# Editing a minibinder against a Gelderlandvirus phage protein

A tyrosine on a loop near the start of the chain is the most distinctive residue of this site on a Gelderlandvirus phage protein. It offers a binder both an aromatic face and a hydroxyl group.

Target sequence: MTFKHKNIVTEHSYLHTSEVIKFGKFGSDFPDEIERAEESVYEKYGVLVKYTGGSYSGCNFKFSTYQNPNILEAAVIYFDNILSKELKGKL

Starting design, an 86-residue minibinder: SRRARRRRKQLKWLIPEQKKALAAVGPENLREAAEHAGRVLVEEVSEALRNGEITEEDKEEQLERFREILPDDLQDVFEEAKRRLN

The predicted pose of the binder on its target:
């Protein structure tokens, strides 16, 4: 597991957001793999996943849902597993 | 073009989720939730336009989709979002 997890709850109580960092510099090089992982998360959880850019620490992703915020942690873990599998042997 | 296609797909997911959220809130919160949804839409579409990820046509499509999920008495929320994006 290479995610550093950071929870950000919106003050409006409508859109719940979690921002996470996945260690590694892969965000520009593997757009199809990221897209497939984002699609898988949306299909399974209805959670919106957006790549928000790279930093020294890794690649930043924003997970958002209008649903119950408790699904965000499961969605992050699922995304991490899918993307790690997609990137296996490519880094 | 591939980045633009991905971004358009992601924006297509947003409005259906907003529709579900609006259907789930109680009537006493509906206007506030719709106004929040409009602000989120404006932020996401504005960012995508600034980054060259979507076109003006894509913007108009998202605005029309947003209008369609709002009840008649909340069309002023749509008009405000339209104003901010134009």
């Amino acid at each position: 597991m290479t995610f550093k997890h950071k929870n950000i709850v919106t003050e409006h109580s409508y859109l719940h957001t979690s921002e996470v960092i996945k260690f590694g510099k892969f965000g520009s090089d593997f757009p199809d793999e990221i897209e497939r992982a984002e699609e898988s998360v949306y299909e399974k959880y209805g959670v919106l996943v957006k790549y928000t850019g790279g930093s020294y620490s890794g690649c930043n992703f924003k997970f958002s849902t209008y649903q119950n915020p408790n699904i965000l942690e499961a969605a992050v873990i699922y995304f991490d597993n899918i993307l790690s599998k997609e990137l296996k042997g490519k880094l | 073009s591939r980045r633009a296609r991905r971004r358009r797909k992601q924006l297509k997911w947003l409005i259906p989720e907003q529709k579900k959220a609006l259907a789930a809130v109680g009537p006493e919160n509906l206007r506030e939730a719709a106004e929040h949804a409009g602000r989120v839409l404006v932020e996401e579409v504005s960012e995508a336009l600034r980054n060259g990820e979507i076109t003006e046509e894509d913007k108009e499509e998202q605005l029309e989709r947003f209008r369609e999920i709002l009840p008649d008495d909340l069309q002023d929320v749509f008009e405000e979002a339209k104003r901010r994006l134009n």

All structures and effects on binding here are computed, and none has been tested by experiment.

That tyrosine is the target's Y14, and binder helix 2 lies against it and its neighbour L15. Binder helix 1 runs from an acidic target helix (E35, E38, E39) across target Y42 and the strand residue L48 to another loop tyrosine, Y66. Each candidate is made from the running best and compared with it.

## A33S

Binder A33, in helix 2, rests its methyl group on target Y14, and serine adds a hydroxyl there. In the prediction, A33S renders the binder far less sticky toward the target.

The candidate has no reliable placement, so there are no new contacts to read. My inference is that a polar group is costly to bury against this ring without a hydrogen-bond partner. The starting design remains the running best.

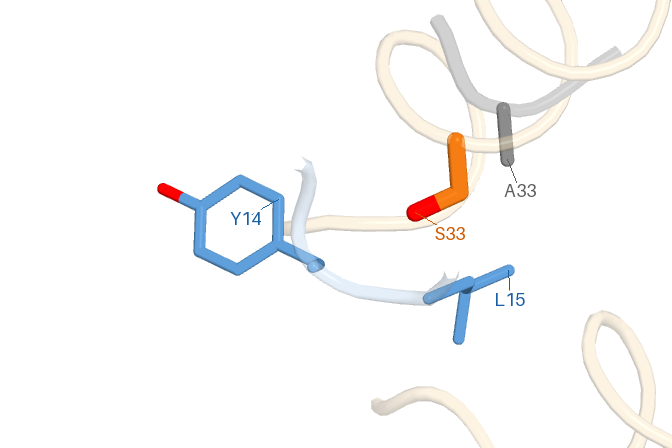
A33S beside target Y14 and L15, with the old side chain in gray, the new one in orange and target residues in blue. In every panel, a dashed line is a polar contact in that particular model; a bond that most other predictions lack is treated as absent in the text.

## L14F + E17K

In helix 1, binder L14 grazes target L48 and Y66, while E17 lies against target Y42 and hydrogen-bonds to it. The modelled interface with L14F + E17K is likely far worse than that of the running best.

No dependable complex emerges. The phenylalanine may crowd the interface, or the charge reversal may suit it poorly, but I cannot separate the two. Neither is kept.

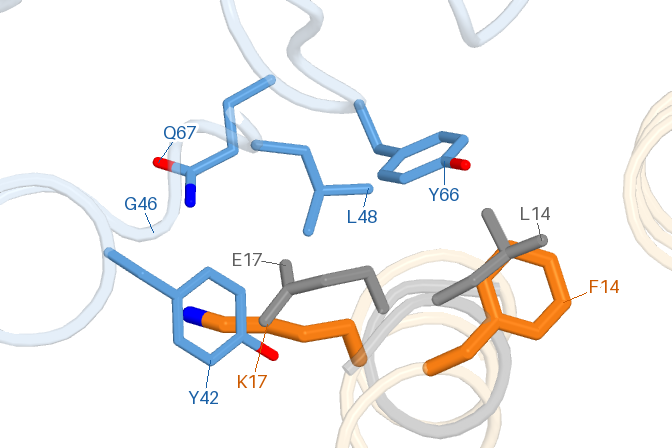
E17K and L14F with target Y42, G46, L48, Y66 and Q67.

## W13R + A37M

Binder W13, in helix 1, spreads over target E38, E39, Y42 and L48, and A37 in helix 2 only just reaches target Y66. The predicted effect of W13R + A37M on affinity is beneficial.

R13 forms a salt bridge with E39 and still lies along Y42 and L48, while M37 settles against Y66. Binder E17 also gains contact with L48, though binder Q10 loses its hydrogen bond to the backbone of target V49. Better charge pairing and fuller packing on the tyrosine are both plausible causes. Both edits carry forward.

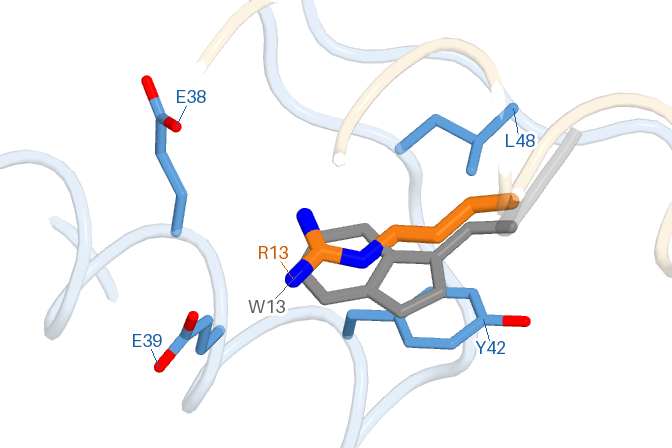
W13R with target E38, E39, Y42 and L48.

## E17D + K20R

Binder E17 now touches target L48 as well as bonding to Y42, whereas K20, a turn further along helix 1, has no lasting target contact. Owing to E17D + K20R, the complex is predicted to weaken greatly.

Both edits preserve charge, yet the binder can no longer be placed with confidence. Aspartate is shorter than glutamate and a poorer helix former, which may matter, although the arginine could also be responsible. The running best stands.

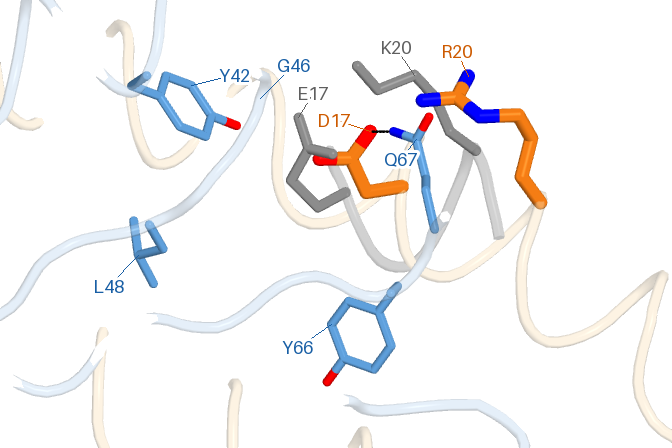
E17D and K20R with target Y42, G46, L48, Y66 and Q67.

## A33M + H36E

In helix 2, binder A33 touches target Y14, and H36 lies across target S13, Y14 and L15. Together, A33M + H36E are expected to make the binder stickier toward the target.

M33 keeps the contact with Y14. E36 lies along target H12, S13 and Y14 and hydrogen-bonds to the backbone of S13, Y14 and L15, and binder V40 picks up H12. A carboxylate suits a loop that presents backbone amides, and methionine, unlike the earlier serine, keeps position 33 nonpolar. Either could account for the gain, and both join the running best.

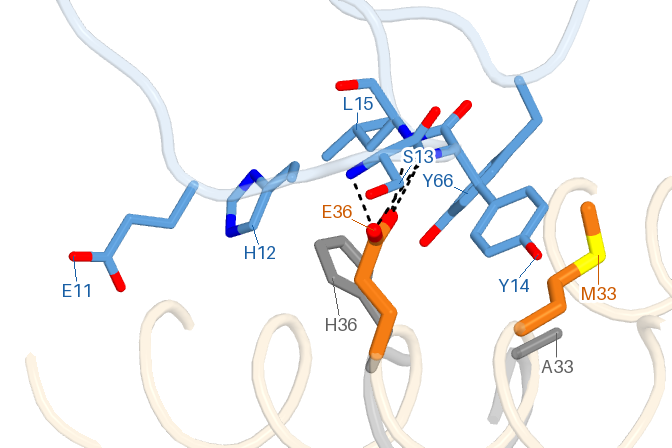
H36E and A33M with the target loop from E11 to L15, and Y66.

## P16A

Binder P16 sits within helix 1 and makes no consistent contact with the target. With P16A, the computed interface is likely better than that of the running best.

The alanine makes no consistent contact either, but binder R6 now leans on target E35 and binder L14 on target L48. Proline lacks the amide hydrogen that a helix uses for its backbone bonding, so replacing it probably lets helix 1 lie more regularly along the target. The edit is kept.

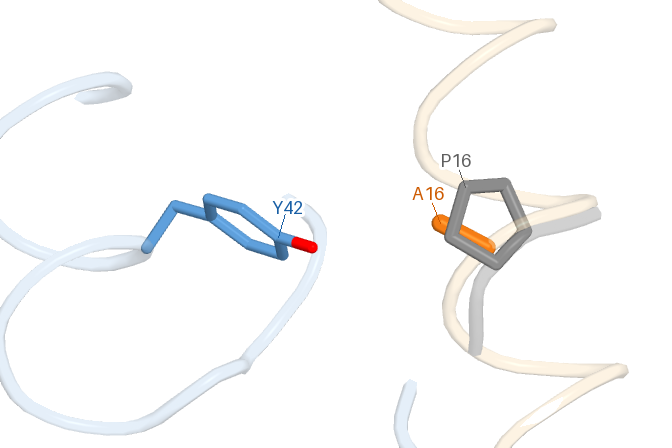
P16A with target Y42.

## N29R

Binder N29, early in helix 2, rests against target Y14. The predicted effect of N29R on affinity is strongly detrimental.

The arginine finds no stable partner, and the binder shifts on the target. Binder E36 loses its contact with target H12 and its bonds to the backbone of S13 and Y14. A long, positive side chain seems hard to accommodate here without displacing helix 2, so N29 stays.

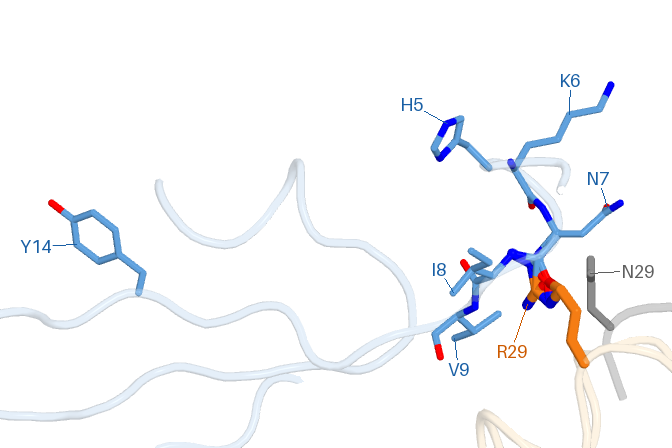
N29R with target Y14 and the stretch from H5 to V9.

## K9I + R13N

In helix 1, binder K9 forms salt bridges with target E35 and E39, and R13 pairs with E39 while touching Y42. With K9I + R13N, the complex is predicted to hold about as well as before.

I9 has no regular contact, and N13 keeps only the packing on Y42. These salt bridges apparently contribute little net binding, perhaps because water competes for the charges. That also cautions against crediting the earlier gain to R13 alone. The running best is unchanged.

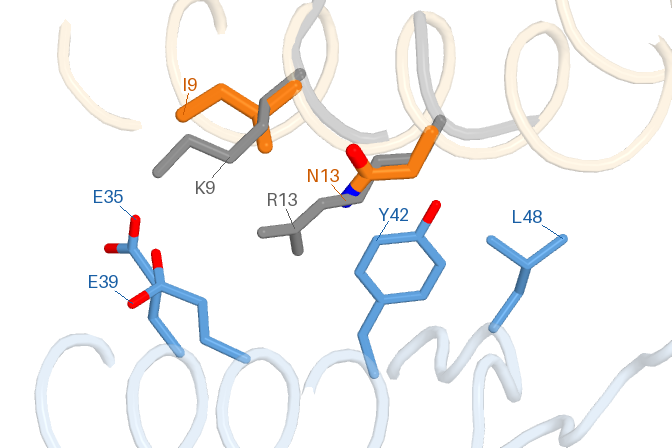
R13N and K9I with target E35, E39, Y42 and L48.

## E17S

Binder E17, which bonds to target Y42 and lies against both Y42 and L48, is now edited alone. As modelled, E17S leaves the binder about as sticky toward the target as it was.

The serine merely brushes target Y42, G46, L48 and Y66. The glutamate's hydrogen bond therefore looks dispensable, and its loss alone is unlikely to explain the lysine and aspartate candidates. E17 is retained.

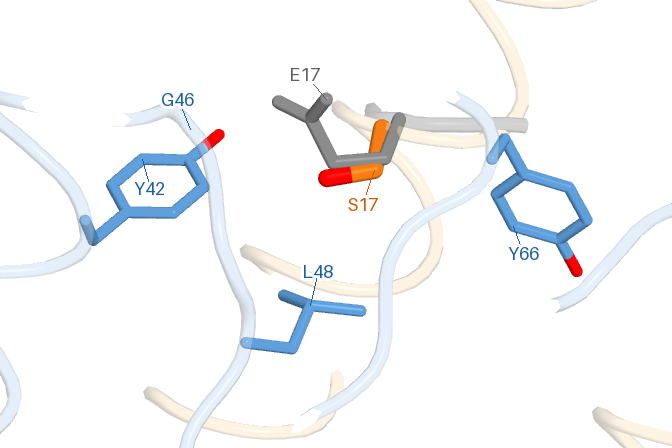
E17S with target Y42, G46, L48 and Y66.

## L14V + E17Y

Binder L14 sits against target L48, and E17 against Y42 and L48. The predicted interface with L14V + E17Y is likely far worse than that of the running best.

Y17 touches target Y42, G46, L48, T65 and Y66, with hydrogen bonds to T65, Q67 and the backbone of G46 and Y66. Binder R13 gains L48 and M33 gains Y66. However, V14 scarcely reaches L48, and binder R6 leaves target E35.

The contacts do not readily explain so large a drop. Valine's shorter reach and lower helix propensity may contribute, as may strain from fitting the tyrosine. Both edits are dropped.

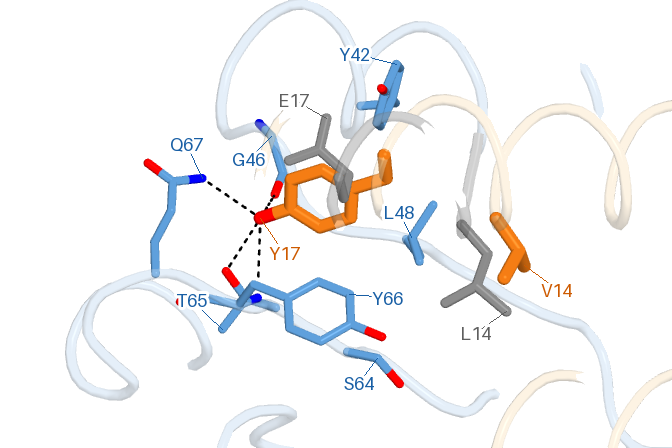
E17Y and L14V with target Y42, G46, L48 and the stretch from S64 to Q67.

## R7D + N29V

Binder R7, in helix 1, lies close to the like charge of target K50, and N29 touches target Y14. The expected effect of R7D + N29V on affinity is severely detrimental.

No trustworthy arrangement of the complex results. Aspartate ought to relieve the repulsion, but it may also destabilize helix 1. This is the second poor result involving position 29, so I suspect the valine, without proof. Neither edit carries forward.

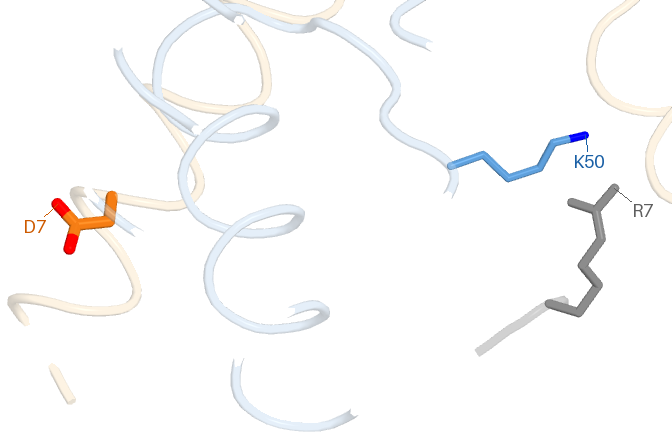
R7D near target K50, with the variant laid onto the earlier design's pose.

## E32L + V40Q

In helix 2, binder E32 touches and hydrogen-bonds to target Y14, while V40 nestles against target H12 and L15. Owing to E32L + V40Q, the modelled complex weakens greatly.

Neither new side chain holds a contact, and the binder moves. Binder R13 loses its salt bridge to target E39, and E36 loses H12 and its bond to the S13 backbone. Removing a partner for the tyrosine hydroxyl, or putting a polar amide against leucine, could each unseat the helix. The running best stays.

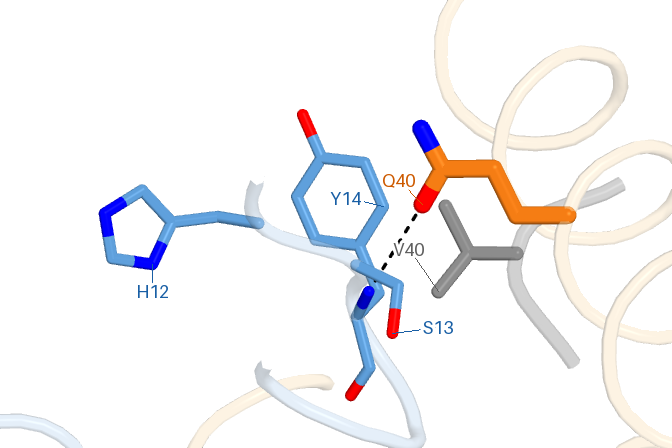
V40Q with target H12, S13 and Y14, the old binder laid onto the new pose.

## R2K + R8L

At the start of helix 1, binder R2 touches target P31 and forms a salt bridge with D32, while R8 has no persistent partner on the target. R2K + R8L is predicted to render the binder neither appreciably more nor less sticky.

K2 keeps the salt bridge but gives up P31, and L8 stays out of the interface. The proline contact seems to matter little. The edits are not adopted.

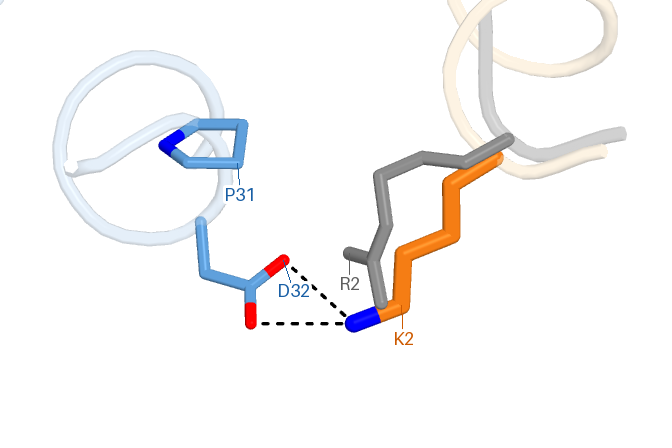
R2K with target P31 and D32.

## R2D + E36M

This candidate reverses the charge of binder R2, next to target P31 and D32, and replaces E36, which bonds to the backbone of target S13, Y14 and L15. Its computed interface is likely about equal to that of the running best.

D2 disengages, and M36 lies on H12, S13 and Y14 without those hydrogen bonds. Binder R6 gains target P31, N29 leaves Y14, and binder E43 is no longer near the like charge of target E11. Nonpolar packing may compensate for the lost bonds, so a carboxylate at position 36 appears optional. The running best keeps R2 and E36.

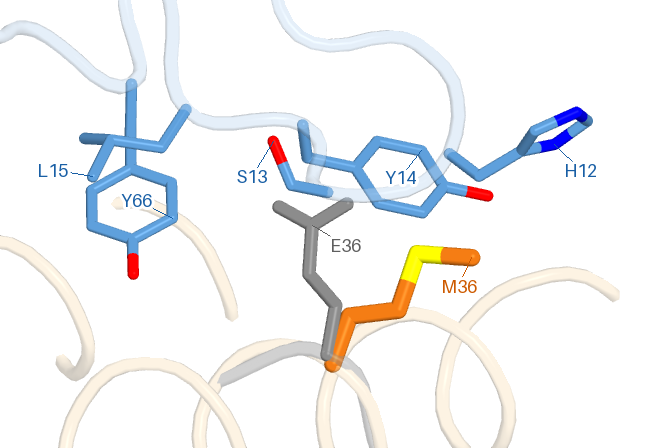
E36M with target H12, S13, Y14, L15 and Y66.

## R13Y + E47D

Binder R13 pairs with target E39 and touches Y42, and E47 in helix 2 forms a salt bridge with target K50. Essentially no effect on affinity is expected from R13Y + E47D.

Y13 hydrogen-bonds to E39 and lies against E39 and Y42, while D47 still reaches K50. Each replacement seems to do much the same job as its predecessor, and neither is taken up.

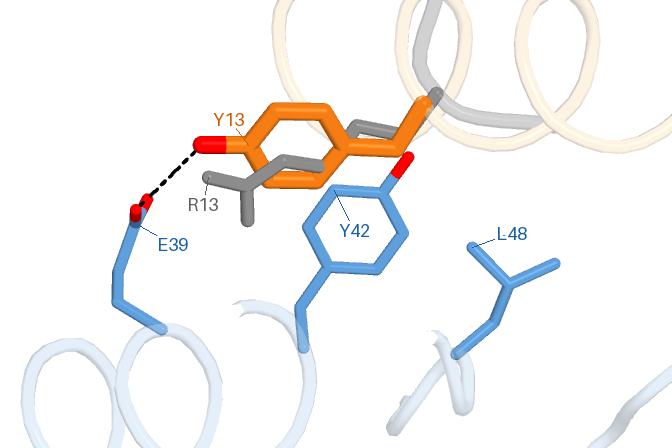
R13Y with target E39, Y42 and L48.

## A21L + V40I

Binder A21, in helix 1, touches target Y66, and V40 touches target H12 and L15. Owing to A21L + V40I, the complex is predicted to weaken.

L21 still meets Y66, but I40 retains only L15. Binder N29 loses Y14, and E36 loses its bonds to the backbone of S13 and Y14. Extra bulk at one or both positions probably props the binder away from the loop. The pair is set aside.

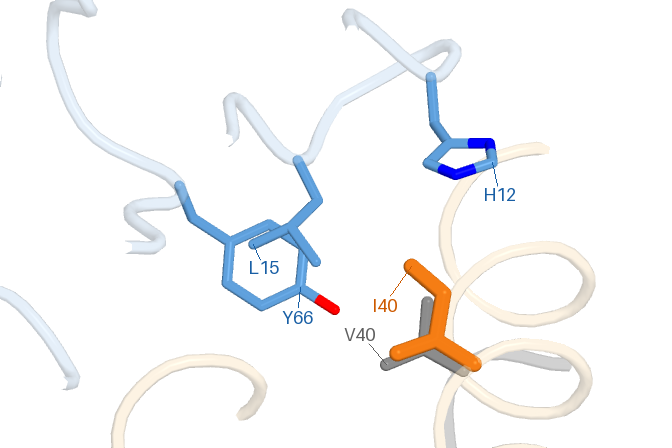
V40I with target H12, L15 and Y66.

## The final design: W13R + P16A + A33M + H36E + A37M

The overall best is the design reached with P16A. It has a confidently modelled interface and is predicted to bind far better than the start.

Final sequence: SRRARRRRKQLKRLIAEQKKALAAVGPENLREMAEEMGRVLVEEVSEALRNGEITEEDKEEQLERFREILPDDLQDVFEEAKRRLN

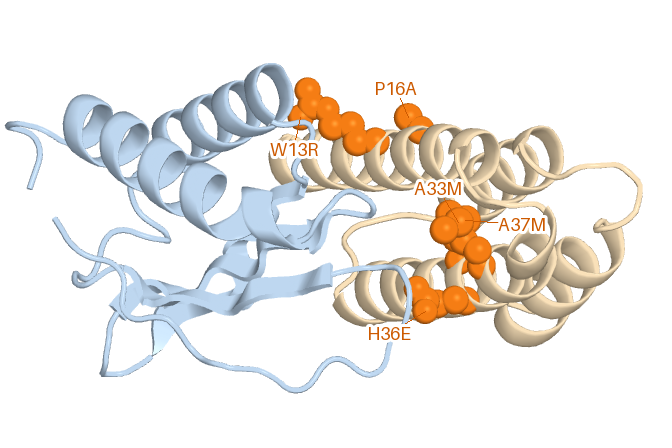
The final complex, with the target in pale blue, the binder in pale orange and the side chains that differ from the start as orange spheres.

## What this target wants from a binder

The predictions favor a close fit of binder helix 2 against the target loop from H12 to L15. That means a nonpolar side chain at 33, glutamate or methionine at 36, and N29, E32 and V40 left in place. Around target Y66 and L48, the favored design carries M37, Q18, a small A21 and L14, on a helix 1 free of proline. Most of these preferences rest on paired edits, and Q18 is never varied.

Basic residues at binder positions 2, 9 and 13 complement the acidic target helix, but the predictions tolerate losing their salt bridges, as they tolerate serine at 17. They disfavor serine at 33 and arginine at 29. Less certainly, they also disfavor replacing L14 or E32, placing lysine, aspartate or tyrosine at 17, enlarging A21, and making position 40 larger or polar.